# Interface mutations in a minibinder against a Tyr recombinase domain-containing protein

The target is a Tyr recombinase domain-containing protein.

Target sequence: MNAILTVTEFDRIRRNLEQVSDTWADLWTLLSLTRLRVTQLLRCRYQDINEGIISLPGHGGVNEQQLTLSYTALAIISHRRKRHPFDIFLFQSHSRRVSPPQGPVTLIAFNTALKRASRGATHKTVSSRSALWVTTVTRRATG

Starting minibinder sequence: MEEEERELARVLRPYLIRILKDLYESFGFDPSRVEELERNPNDGDAFEEAVRKFLELYEESERRRR

Computed backbone of the complex, before any changes:
Amino acid sequence: MNAILTVTEFDRIRRNLEQVSDTWADLWTLLSLTRLRVTQLLRCRYQDINEGIISLPGHGGVNEQQLTLSYTALAIISHRRKRHPFDIFLFQSHSRRVSPPQGPVTLIAFNTALKRASRGATHKTVSSRSALWVTTVTRRATG
Amino acid sequence: MEEEERELARVLRPYLIRILKDLYESFGFDPSRVEELERNPNDGDAFEEAVRKFLELYEESERRRR
């Protein structure tokens, strides 16, 4: 069940994630900025980004999709690339228990961090998909 | 959508400005533009221009490294 977070709740979660790892804070932020699912974003590689456009792989014979990245998203990605110049994945794991080249951080690890970060930030049940529907509206508008 | 993106950008602005400052400094670019943004974080146009300028400088730096 995906909660609809306020902008304030979203930022509180980001701050809590940042205390654990800037990787988690960046991932949470990019999920909102790109509106991608977490599994899509975790598979993204720097080589998949050309001139601000990220190519997303096709699935089951479906053609690749392209997404234009906002300037804000590009700034975050550029920041991560500067800090980790030899990484292949935008969110590469740096666990010393796995031989290089490491894959991306795992969904299980992110979900664990996210569950912990959401405590004290919101009473709502939060998942990675909650980043997709951040709203300024505190109540549903009847239209 | 635009209202939600605008408000999210506003709330995230201090975090994004810090990222941008770290980027400017890390690549040896003059951070003065971003330091001014720290004092006036609600200027969304200035923020976007600072990001765009960083990306221009970054792309130039990448071309020269090639």

All structures and binding outcomes described here are computed predictions, and none comes from an experiment.

## The first and third helices

The first mutant, S26V, replaces a serine in binder helix 1 that rests against target Lys82. It ranks worse than the starting design. Valine still touches Lys82, so the cost may lie in losing a small polar group beside a charged residue.

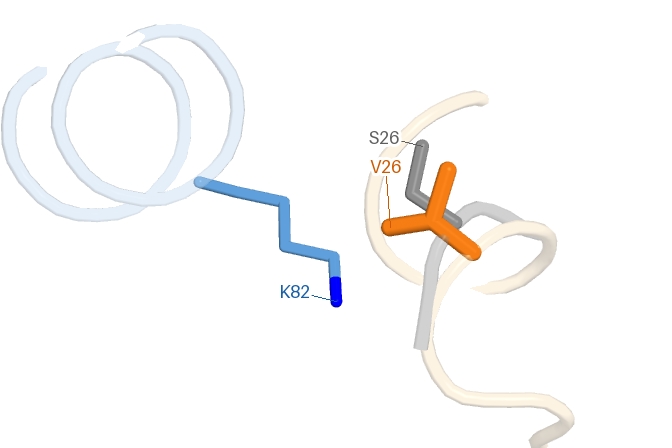
S26V beside target Lys82, with the old side chain in gray, the new one in orange and the target in blue. Dashes in these pictures mark polar contacts in a single prediction; a bond that most other predictions lack is treated as absent in the text.

L8N and R52K together alter binder Leu8, which contacts target Val7 and Phe10, and Arg52, which lies against target Tyr71. Predicted binding is greatly reduced, and the binder cannot be placed reliably. A polar asparagine on a hydrophobic patch is a plausible cause, although neither mutation is tested alone.

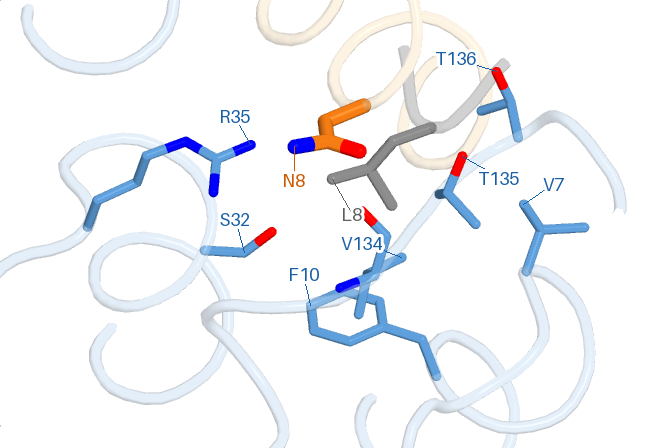
L8N among target residues including Val7, Phe10 and Val134.

Y58K changes a tyrosine in binder helix 3 that has no stable contact with the target. Computed binding goes up, and this mutant becomes the working design. The lysine has no lasting partner either. Binder Glu4 gains a contact with target Thr136, but the contacts do not clearly explain the improvement.

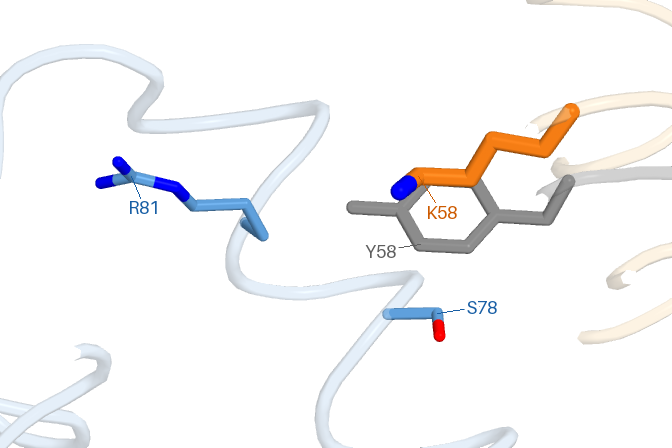
Y58K, shown with target Ser78 and Arg81.

E4R reverses the charge of binder Glu4, currently against target Thr136. The mutation is predicted to be neutral and is not retained. Arginine keeps that contact but approaches the like-charged target Arg35, while binder Leu12 and Tyr15 lose their respective contacts with target Phe10 and Thr29.

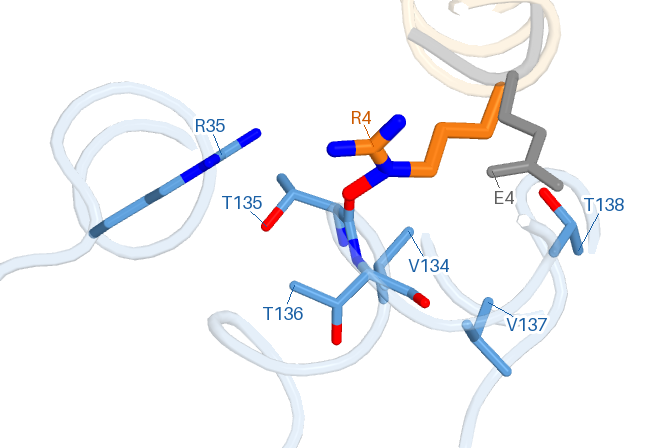
E4R with target Arg35 and the stretch from Val134 to Thr138.

F27Y adds a hydroxyl to binder Phe27, whose ring lies against target Lys82. Predicted binding is essentially unchanged, so phenylalanine stays. Tyrosine makes the same contact, suggesting that the shared ring is what matters.

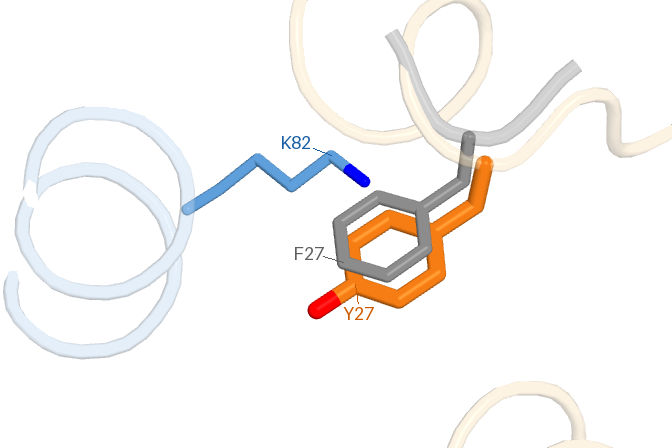
F27Y next to target Lys82.

L12M and L23P replace two binder leucines: Leu12 touches target Phe10, and Leu23 sits against target Ala75, Ser78 and His79. The mutant ranks far worse and has no dependable bound arrangement. Proline lacks the backbone amide hydrogen that a helix needs and may disrupt helix 1, although a contribution from methionine cannot be excluded.

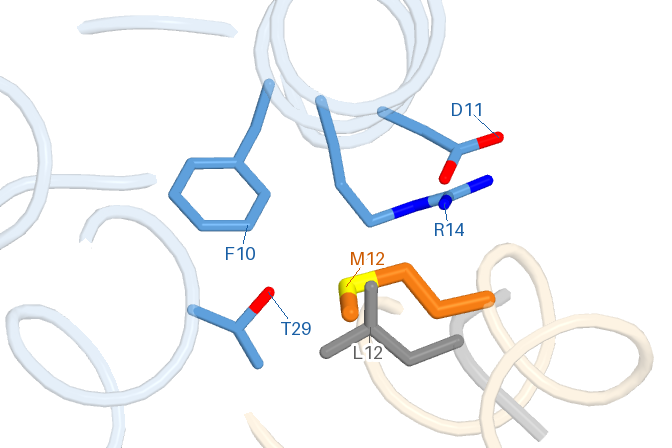
L12M with target Phe10, Asp11, Arg14 and Thr29.

E48D shortens binder Glu48, a helix 3 residue in contact with target Tyr71. Computed binding holds level, and the mutation is set aside. Aspartate still reaches Tyr71, so the exact length of this side chain appears unimportant.

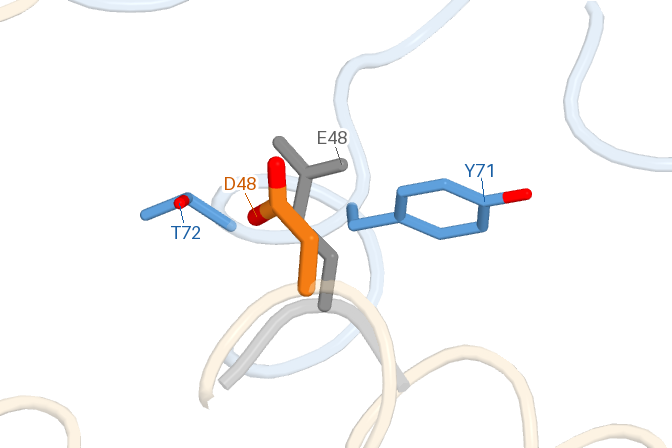
E48D near target Tyr71 and Thr72.

## Charged residues along helix 1

L8I is paired with Y15R. Binder Leu8 contacts target Val7 and Phe10, while Tyr15 lies against target Arg14 and Thr29 and hydrogen-bonds to Asp26. The modelled interface improves, and both mutations enter the working design.

Ile8 now meets target Phe10 and Val134, and Arg15 forms salt bridges with target Glu18 and Asp26 despite the nearby Arg14. Elsewhere, binder Arg18 loses its bridge to target Glu18, and binder Asp22 gains one to target Lys82. Pairing arginine with the acidic patch may drive the gain, but its effect cannot be separated from that of Ile8.

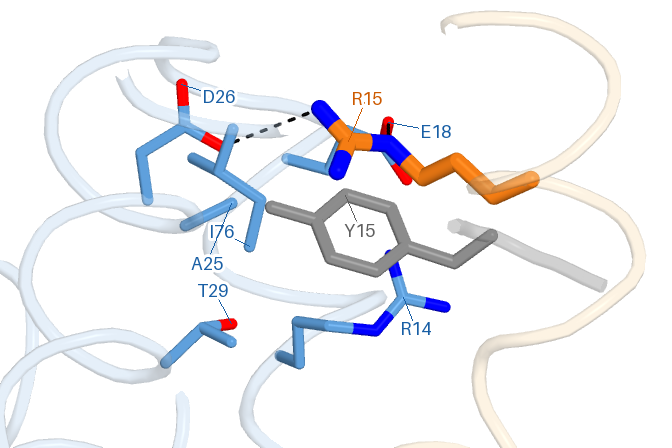
Y15R among target residues including Arg14, Glu18, Asp26 and Thr29.

E4R is tried again in this background, where binder Glu4 touches target Thr135. The mutation is predicted to be beneficial and is carried forward. Arg4 hydrogen-bonds to the side chain and backbone of target Ser32 and lies against Arg35 and Val134. These bonds, absent from the earlier E4R mutant, probably outweigh repulsion from Arg35. The value of a mutation can thus depend on the sequence around it.

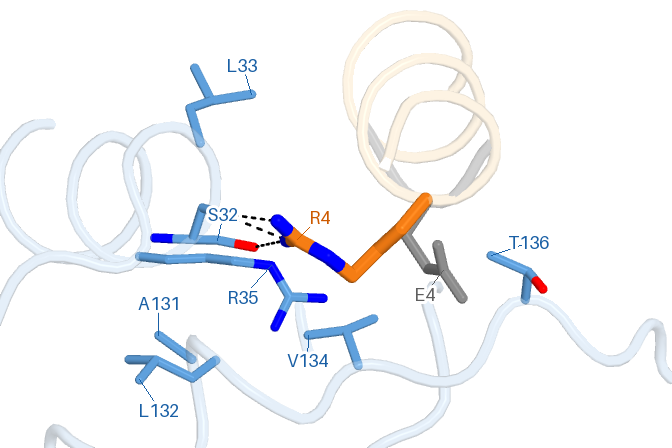
E4R with target Ser32, Arg35, Val134 and their neighbours.

D22L and R52G remove two binder charges. Asp22 hydrogen-bonds to target His79 and pairs with Lys82, while Arg52 leans on target Tyr71. Computed binding goes down. Leu22 only grazes His79, Gly52 hardly reaches Tyr71, and binder Ser26 loses a hydrogen bond to Lys82. Either site could be responsible, and glycine may also loosen helix 3.

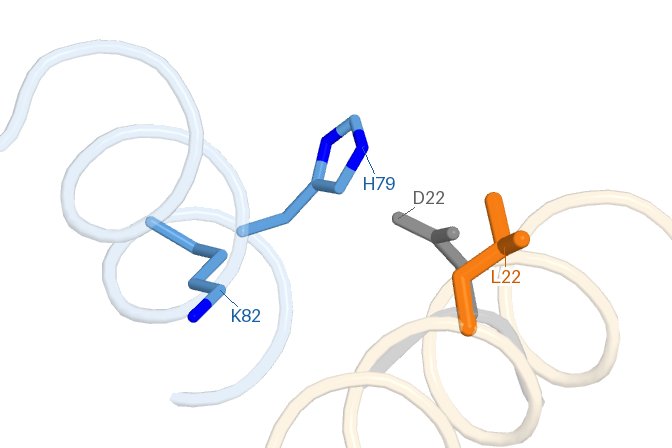
D22L beside target His79 and Lys82.

E7A trims binder Glu7, which contacts target Thr136. The mutant ranks about level with the working design and is not adopted. Alanine makes only marginal contact with target Val7 and Thr136, but binder Glu3 now meets Thr136 and may compensate.

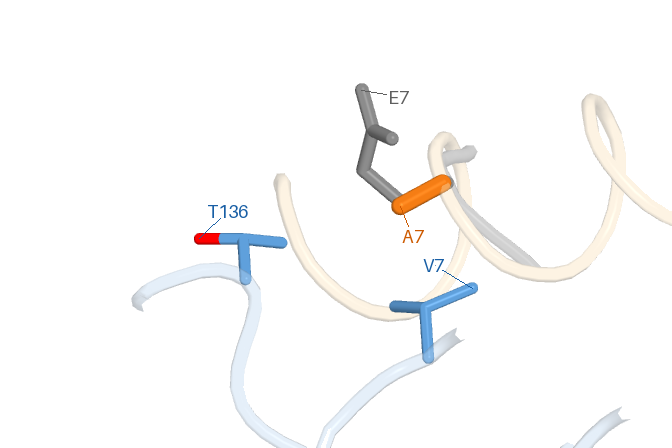
E7A with target Val7 and Thr136.

## Nonpolar side chains on the binding face

R4Y and L16P change binder Arg4, which engages target Ser32, Arg35 and Val134, and Leu16, which rests on target Thr72 and Ile76. The modelled interface deteriorates sharply. Tyr4 still hydrogen-bonds to Ser32 and also bonds to the target backbone at Ala131, Leu132 and Val134. Pro16, however, keeps only Thr72, and binder Asp22, Leu23 and Ser26 all lose contacts with target Lys82. Distortion of helix 1 by proline is the likelier cause, though it is not isolated.

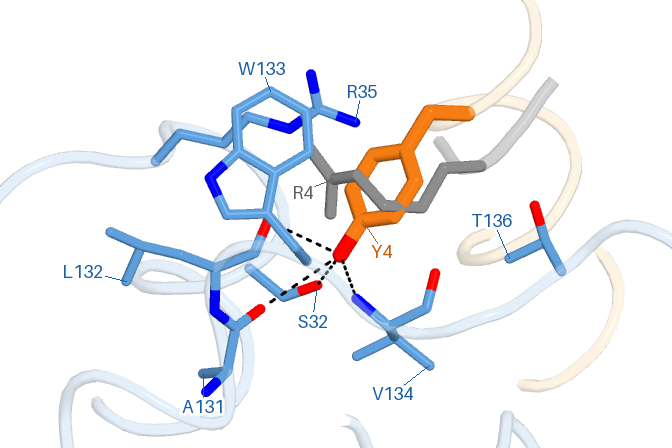
R4Y with target Ser32, Arg35 and residues including Ala131, Leu132 and Val134.

L55V shortens binder Leu55, which touches target Leu74. Predicted binding is about the same, and leucine is kept. Valine reaches both Tyr71 and Leu74 on the target, so a smaller hydrophobic group seems adequate here.

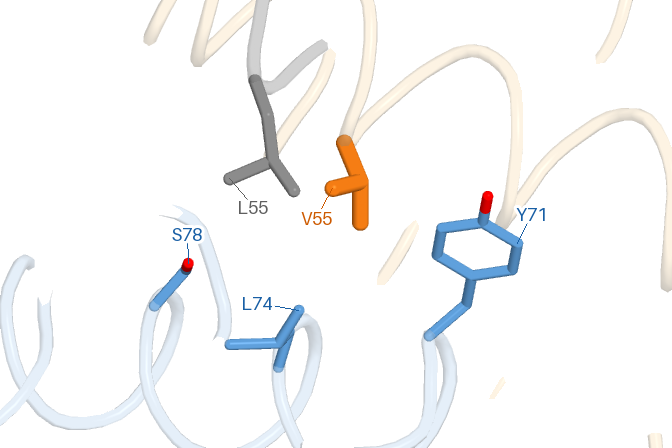
L55V near target Tyr71, Leu74 and Ser78.

L12Y puts an aromatic ring in place of binder Leu12, now lying against target Arg14. The mutation is predicted to be strongly deleterious. Yet tyrosine retains Arg14, adds target Thr29 and Ile76, and hydrogen-bonds to Asp26, so the contacts alone do not explain the result. The ring may crowd the interface or compete with binder Arg15 for Asp26.

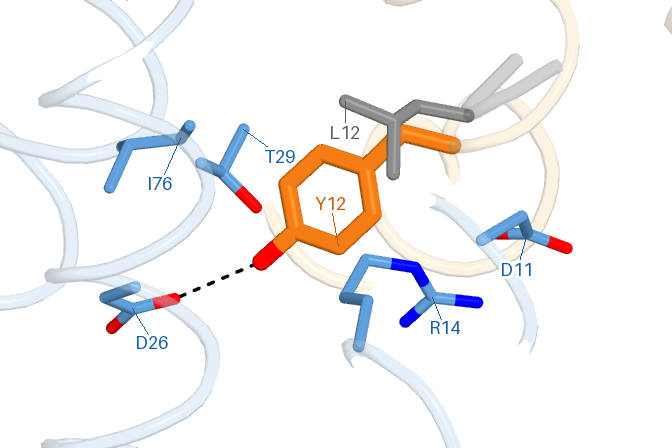
L12Y among target Asp11, Arg14, Asp26, Thr29 and Ile76.

I19V and L23G reduce binder Ile19, which touches target His79, and Leu23, which spans target Ser78, His79 and Lys82. Computed binding goes down steeply. Val19 keeps His79 and adds target Ala75, but Gly23 has no persistent contact, and binder Glu48 and Arg52 disengage from target Tyr71. Exchanging a well-seated leucine for a flexible glycine probably accounts for much of the loss, although the pair is only tested together.

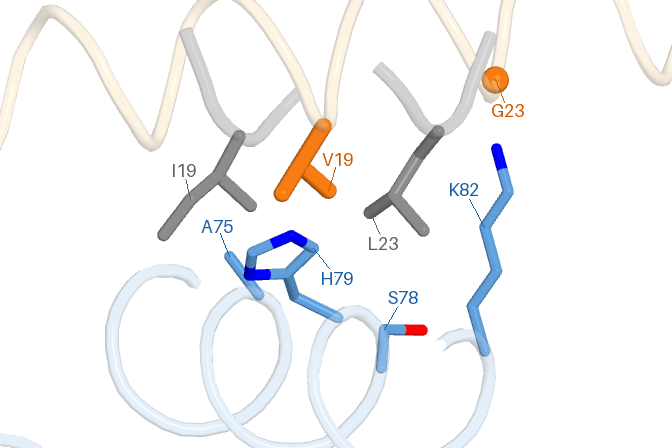
I19V and L23G with target Ala75, Ser78, His79 and Lys82.

A9I and L12A redistribute bulk along binder helix 1, where Ala9 scarcely reaches target Thr72 and Leu12 contacts target Arg14. Predicted binding is improved, and both mutations join the working design. Ile9 sits against target Leu33 and Thr72, while Ala12 only brushes target Asp11, Arg14 and Thr29. Binder Arg4 gains hydrogen bonds to the target backbone at Ala131 and Leu132, although binder Arg15 loses its bridge to Glu18. Filling space at position 9 while freeing it at 12 may let the helix settle better.

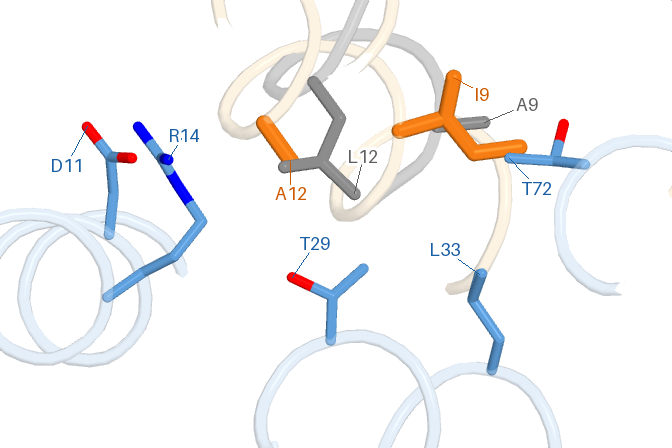
A9I and L12A with target Asp11, Arg14, Thr29, Leu33 and Thr72.

F47I and V51A alter binder helix 3, where Phe47 lightly touches target Thr72 and Val51 contacts target Tyr71. The pair is predicted to be neutral and is not kept. Both new residues preserve those contacts, and binder Glu48 gains hydrogen bonds to the target backbone at Tyr71 and Thr72. Contacts lost by binder Glu2, Glu5 and Glu7 may offset that gain.

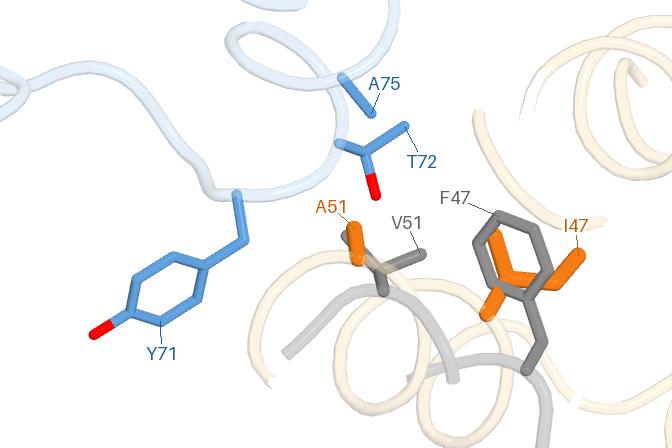
F47I and V51A near target Tyr71, Thr72 and Ala75.

## The interface as a whole

The best design carries E4R, L8I, A9I, L12A, Y15R and Y58K. It ranks far better than the starting design, and its interface is predicted with confidence.

Final sequence: MEEREREIIRVARPRLIRILKDLYESFGFDPSRVEELERNPNDGDAFEEAVRKFLELKEESERRRR

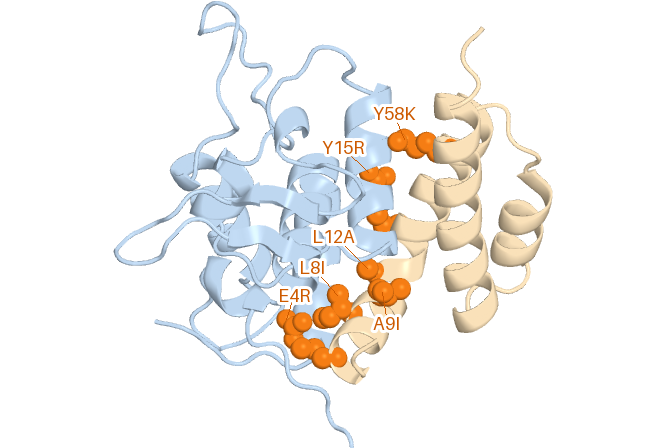
The final complex, with the target in pale blue, the binder in pale orange and side chains that differ from the start as orange spheres.

The predictions favor an unbroken helix 1 carrying most of the interface. Its hydrophobic face places Ile8 on target Phe10, Leu33 and Val134, Ile9 on Leu33 and Thr72, Leu16 on Thr72 and Ile76, and Ile19 and Leu23 around His79. A small residue is favored at binder position 12, at least alongside Ile9.

Polar side chains flank this face. Binder Arg4 donates hydrogen bonds to target Ser32 and the backbone around Leu132, and Arg15 pairs with target Asp22 and Asp26. The binder's own Asp22 and Ser26 supply small polar groups beside target His79 and Lys82. Helix 3 covers target Tyr71 and Leu74 through Val51, Arg52 and Leu55, and it tolerates smaller nonpolar residues at 51 and 55. Lysine is preferred to tyrosine at binder position 58, for no clear structural reason.

The predictions disfavor tyrosine at binder position 12 and valine at 26. On the less direct evidence of double mutants, they also argue against proline or glycine within helix 1, a polar residue at position 8, and replacing both charged side chains at 22 and 52.